User: A lone tryptophan lies among the phenylalanines and charged side chains of a site on the single-stranded DNA-binding protein of Adonisia turfae.

The target's sequence is: MIFNRQQGETIMANNNTVILTGNLGQAPDVFKDKNGKPFVRLSLATTDSYKPEGSDEWQDQDTVWHTCFAYREAARYAKSFKKGERVKILGKIAYQQTETLLEGEKRFFNNATITVRTIKDARLRKKLDTAEAE

The starting nanobody, numbered sequentially rather than by an antibody scheme, is: QVQLVESGGGLVQPRGSLRLSCAASGFTVLSKWMSWYRQAPGKEREMVSTIFPGSDNTNYSDSVKGRFTISRDNAKNTVYLHMNSLKPEDTAVYYCNAWNPPRNPWGQGTQVTVSS

Computed backbone of the complex, before any changes:
Amino acid sequence: MIFNRQQGETIMANNNTVILTGNLGQAPDVFKDKNGKPFVRLSLATTDSYKPEGSDEWQDQDTVWHTCFAYREAARYAKSFKKGERVKILGKIAYQQTETLLEGEKRFFNNATITVRTIKDARLRKKLDTAEAE
Amino acid sequence: QVQLVESGGGLVQPRGSLRLSCAASGFTVLSKWMSWYRQAPGKEREMVSTIFPGSDNTNYSDSVKGRFTISRDNAKNTVYLHMNSLKPEDTAVYYCNAWNPPRNPWGQGTQVTVSS
């Protein structure tokens, strides 16, 4: 099944698509853009684990923190979640470089952000995401 | 260590003015979403104002729009909240916050009391 903005046609050019499952680090923040339209910022923590060969114990890798933004309909759904809730996000990743002067020297900041296409409740038990793809 | 320290709160008469300061260490305020929140007794914490990274774009709650101004001084690594035309309903503890995952740190707060 394939959708686009025109009622289910094939989605084009998804080179930067990401699927993330993790827990919200805090309650969603709501802002207004220049036109007064609301958008939502999310802090999403993801932690992968693996079982080393020859071990009976799982080991967690470092937690990765993602900054996500939701607009329009996605914002409406996103703002209903609470701190700590587990969610699955389908979105697009982008990198933004910001240049500024600090004490007369150029400084460059490279920030990765994710624009949310869909956000869904993911159960707190260790269910595989493929089992919930329906 | 990431740390935020608020100052500048106090007791003020209605229609008075205050400037709150939030000094940051461990990161650069220019590169982060910096916000002021407040919490009055018996109420939930609410966003008051936010200044966006790398720009002078700002966001205000409806209750303070036109009366409060958020700004920053990058050389001092400090964010300000200029509060004018203060009302008794502005009485709250004011908190500085940075969007700096994973912790998104908060200051300890500074009390603002507006009394008749």

How do they meet?

Model: All structures and binding effects here are computed predictions, not measurements. The binder's Pro101 and Pro102 rest on that tryptophan, target Trp65. Binder Trp33 lies against target Phe31, Phe39, Arg41 and Phe69, while CDR2 and binder Trp99 cover nearby parts of the strands.

User: What does L30E do in CDR1?

Model: It makes the nanobody more likely to bind, by the model, and becomes the parent. Leu30 only grazes target Thr100, and glutamate finds no lasting partner. Elsewhere, binder Lys65 approaches the like-charged target Lys32. These contacts don't explain the gain, though a polar side chain may suit this peripheral spot.

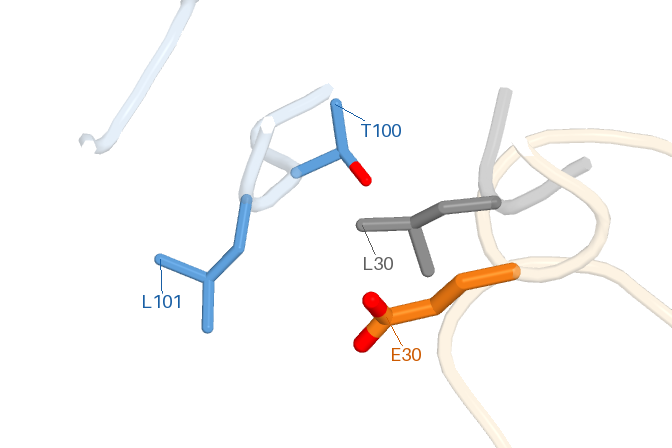
L30E is shown near target Thr100 and Leu101, with the old side chain gray, the new one orange and target residues blue. Throughout, dashed lines are the polar contacts of just the one model drawn; the text goes by what most predictions agree on, which may be fewer bonds.

User: And N57H, in CDR2?

Model: Predicted binding is more likely, so this mutant is the new parent. Asn57 has no stable contact, whereas histidine hydrogen-bonds to the backbone of target Lys32 and Asp33 and leans on Asp33 and Lys34. Its polar ring probably anchors the end of that strand. Binder Phe52 also gains contact with target Phe39, while binder Tyr37 loses its hydrogen bond to target Asp29.

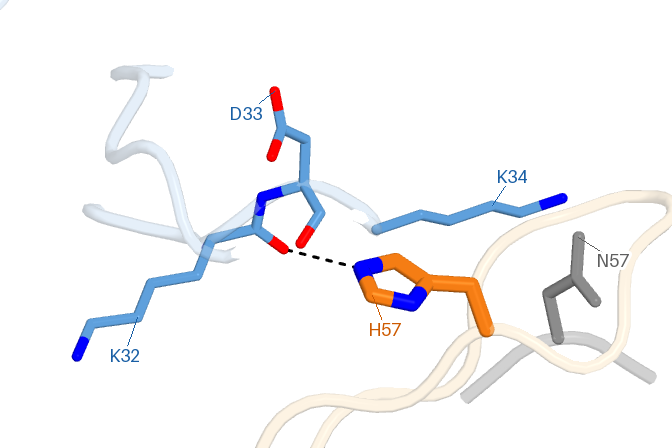
N57H is shown with target Lys32, Asp33 and Lys34.

User: What about W99H in CDR3?

Model: The model finds it far less likely to bind, and the parent stays. Trp99 spans target Gln26, Arg41, Leu42, Ser43 and Thr67, hydrogen-bonding to the threonine. With histidine, no reliable binding arrangement emerges. The smaller ring presumably cannot fill this broad patch.

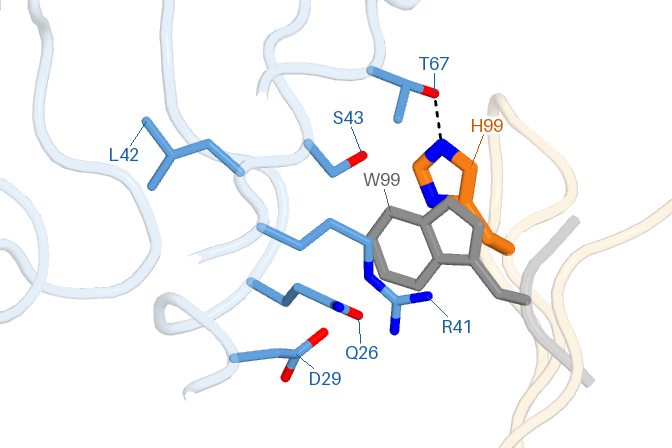
W99H is shown among target Gln26, Asp29, Arg41, Leu42, Ser43 and Thr67.

User: How does N59D fare in CDR2?

Model: Binding becomes much less likely in the model, so asparagine stays. Both side chains touch target Phe31 and hydrogen-bond to the backbone of target Lys32, and aspartate also rests against that lysine. The contacts leave the drop unexplained, but a negative charge may be costly beside an aromatic ring and backbone carbonyls.

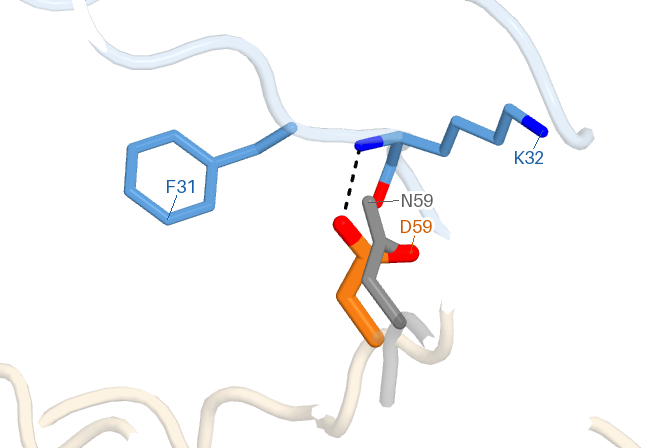
N59D appears beside target Phe31 and Lys32.

User: What happens with T28W in CDR1?

Model: It is predicted to be about as likely to bind as the parent and is not kept. Thr28 brushes target Thr100 and Leu101, while tryptophan lies on Arg107 and Phe109. Binder Pro101 gains target Ser43, but binder Trp99 loses its packing against Thr67, so the changes may cancel.

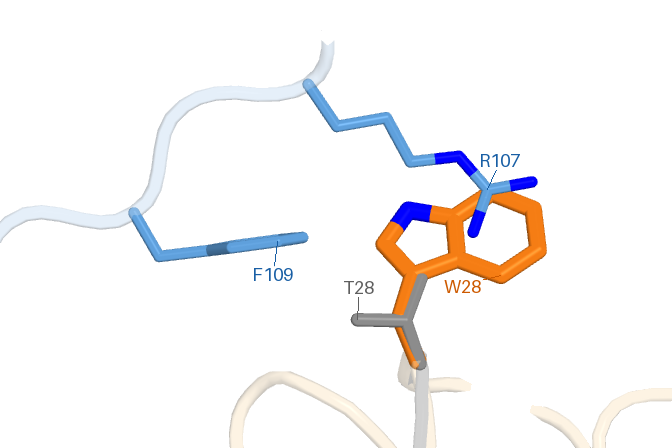
T28W is shown near target Arg107 and Phe109, with the old binder laid onto the new pose.

User: And N59L?

Model: This mutant is far less likely to bind, by the model, and is dropped. It cannot be placed on the target with confidence. Leucine is close to asparagine in size, but its side chain cannot hydrogen-bond to the target Lys32 backbone. Together with aspartate, it suggests a need for a neutral polar group.

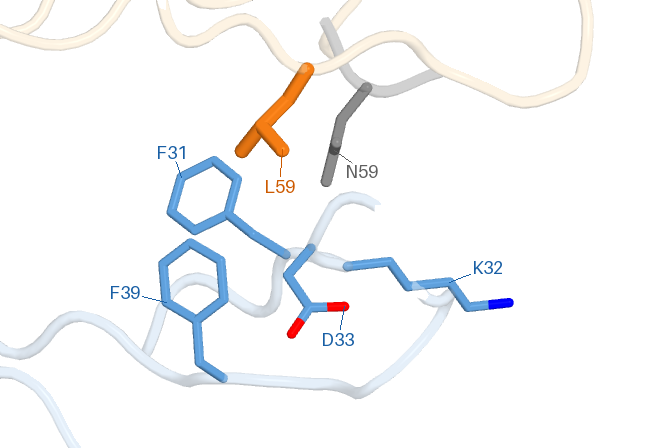
N59L is shown with target Phe31, Lys32, Asp33 and Phe39.

User: What does G54F/N104S do?

Model: The pair is more likely to bind in the prediction, and both substitutions join the parent. In CDR2, Gly54 has no regular partner, while phenylalanine reaches target Thr98. In CDR3, serine gives up the hydrogen bond from Asn104 to target Gln26 and makes no lasting replacement. The added packing may outweigh that loss, but neither substitution can be credited alone.

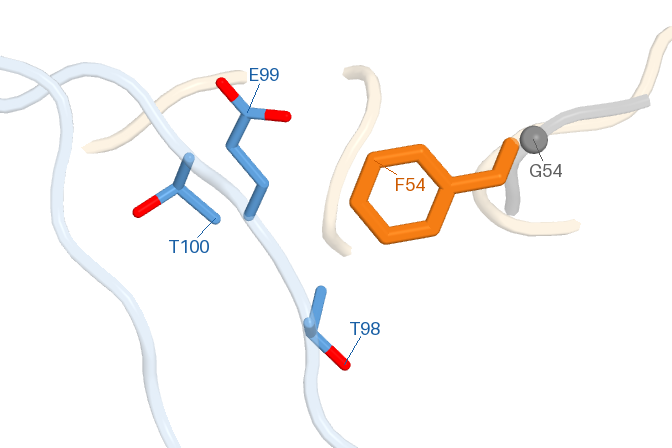
G54F appears beside target Thr98, Glu99 and Thr100.

User: How about F52K/S55K in CDR2?

Model: Modelled binding is far less likely, and the parent stands. Phe52 sits against target Phe31 and Phe39, and Ser55 skims target Lys34, but the mutant has no dependable placement. Lost aromatic packing, added positive charge near the target's lysines, or both could be responsible.

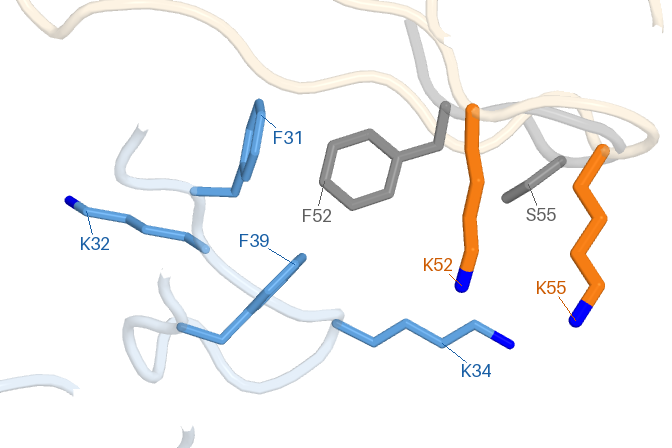
F52K/S55K is shown with target Phe31, Lys32, Lys34 and Phe39.

User: What follows from H57G?

Model: The model makes this mutant much less likely to bind, so histidine remains. Glycine keeps neither the backbone hydrogen bonds to target Lys32 and Asp33 nor the packing against Asp33 and Lys34, which supports reading the histidine as an anchor.

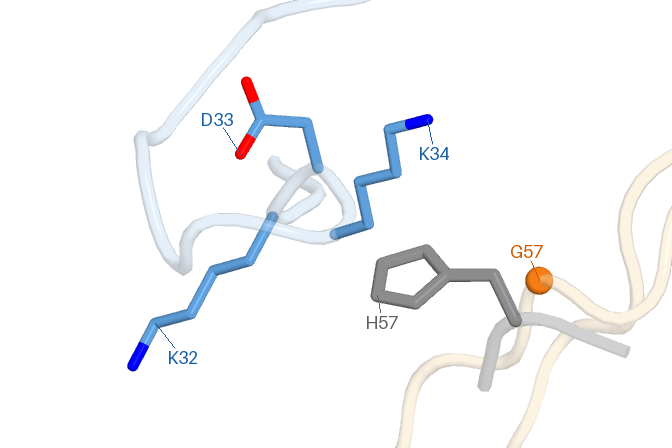
H57G is shown beside target Lys32, Asp33 and Lys34.

User: And T50S, in CDR2?

Model: It is far less likely to bind, according to the model, and is discarded. Serine touches target Phe31 as threonine does. Binder Tyr37 regains its hydrogen bond to target Asp29, but binder His57 loses its bond to the Asp33 backbone. Threonine's methyl group may hold CDR2 in register against the strand.

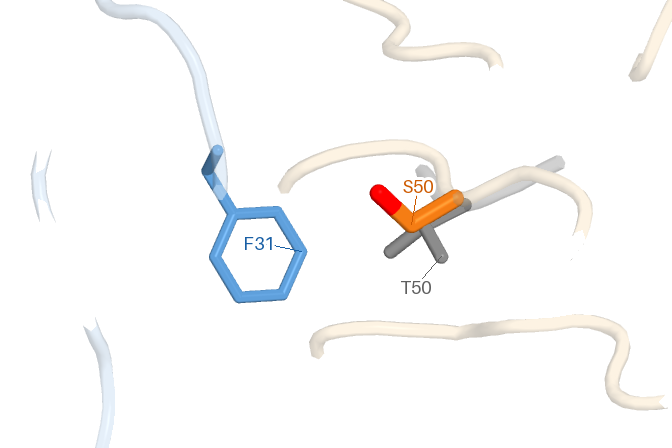
T50S appears next to target Phe31.

User: What does F52Y do?

Model: The predicted chance of binding falls sharply, so phenylalanine stays. Tyrosine keeps target Phe39 and hydrogen-bonds to the target Lys32 backbone, but loses Phe31, and binder His57 loses its bond to Asp33. Binder Glu30 gains a hydrogen bond to target Thr100, and binder Ser31 meets Phe109. The hydroxyl seems to disturb a close fit that these additions cannot replace.

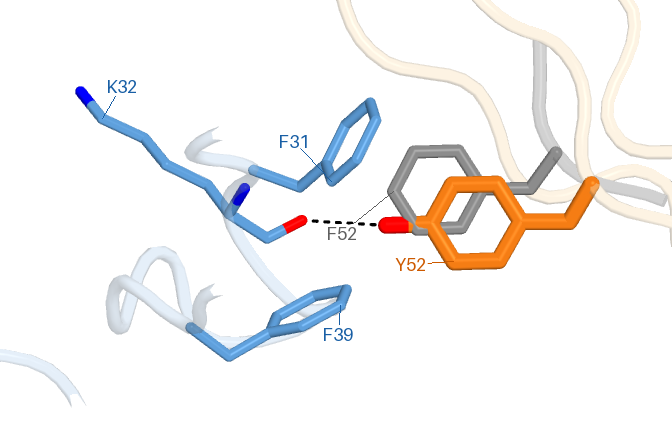
F52Y is shown with target Phe31, Lys32 and Phe39.

User: How does H57Y/R103Y compare?

Model: By the model, it is less likely to bind, and the parent is unchanged. Tyr57 keeps histidine's backbone hydrogen bonds and packing, and also lies against target Lys32. Position 103, in CDR3, has no persistent contact either way. The contacts don't account for the decline, and either substitution could cause it.

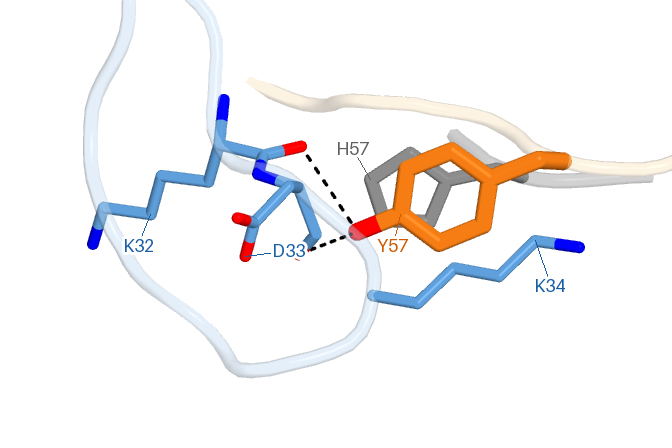
H57Y is shown with target Lys32, Asp33 and Lys34.

User: And F52M/N59R?

Model: This pair is computed to be far less likely to bind and is set aside. In the parent, these positions hold target Phe31, Phe39 and the Lys32 backbone, while the mutant yields no trustworthy complex. Methionine lacks the flat ring and arginine is long and charged, so either may spoil the fit.

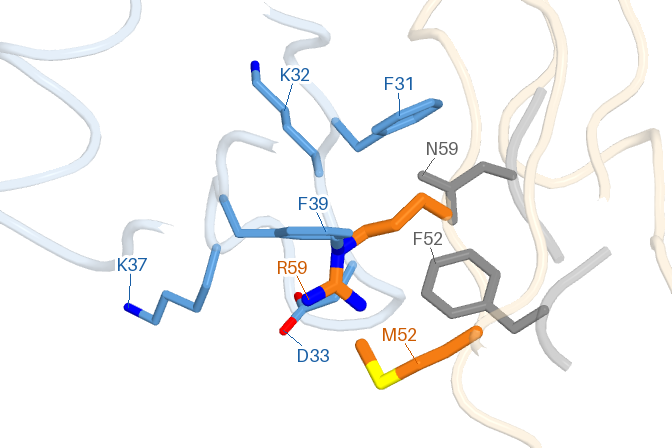
F52M/N59R appears among target Phe31, Lys32, Asp33, Lys37 and Phe39.

User: What about S31T in CDR1?

Model: The modelled likelihood of binding hardly moves, and serine stays. Ser31 only brushes target Thr100, whereas threonine rests on Phe109. Binder Phe54 also reaches Phe109, and binder Glu30 hydrogen-bonds to Thr100. Extra contact on this flank appears to add little.

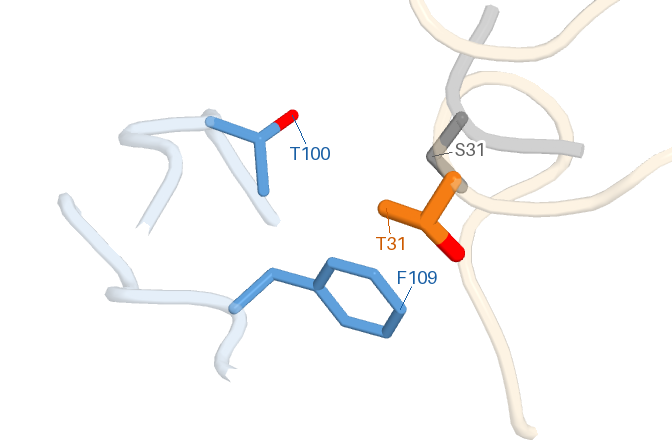
S31T is shown near target Thr100 and Phe109.

User: What does K32A do in the binder's CDR1?

Model: Binding is about equally likely in the model, so the parent is retained. Neither lysine nor alanine engages the target consistently, which fits that result.

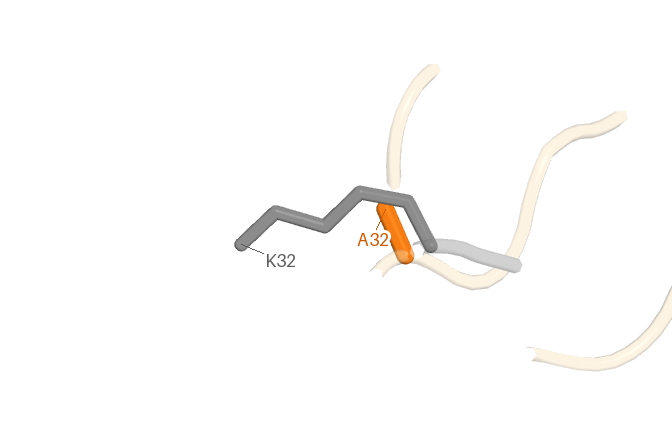
K32A is shown with no target residue close enough to draw.

User: Which design comes out best?

Model: It carries L30E/G54F/N57H/N104S. By the model, it is far more likely to bind than the starting nanobody, and its interface is confidently predicted.

Its sequence is: QVQLVESGGGLVQPRGSLRLSCAASGFTVESKWMSWYRQAPGKEREMVSTIFPFSDHTNYSDSVKGRFTISRDNAKNTVYLHMNSLKPEDTAVYYCNAWNPPRSPWGQGTQVTVSS

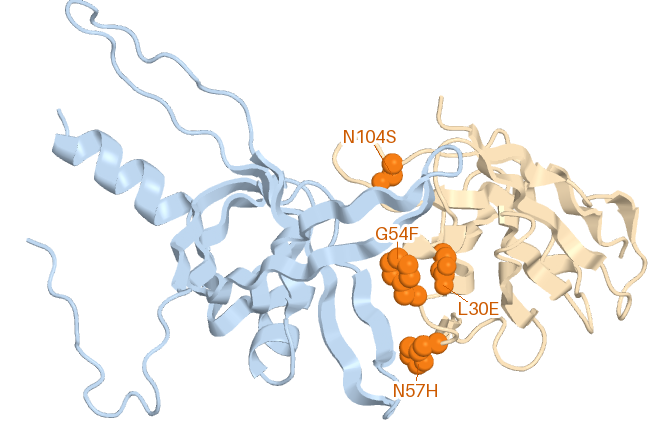
The whole final complex is shown with the target pale blue, the binder pale orange and side chains that differ from the start as orange spheres.

User: What does this target want from a binder?

Model: The predictions favor close packing around target Phe31 and Phe39, supplied by the aromatic binder residues Trp33 and Phe52 and the branched Thr50. They also favor hydrogen bonds to the target backbone at Lys32 and Asp33, from a polar ring at binder position 57 and a neutral amide at 59. In CDR3, the broad Trp99 covers the patch around target Arg41 and Thr67, with Pro101 and Pro102 on target Trp65. At the edges, binder Glu30 is favored, as is Phe54 together with Ser104.

They argue against shrinking binder positions 50, 57 or 99, adding a hydroxyl at 52, or placing a charged or purely hydrophobic side chain at 59. Extra contacts around target Phe109 bring no clear predicted benefit.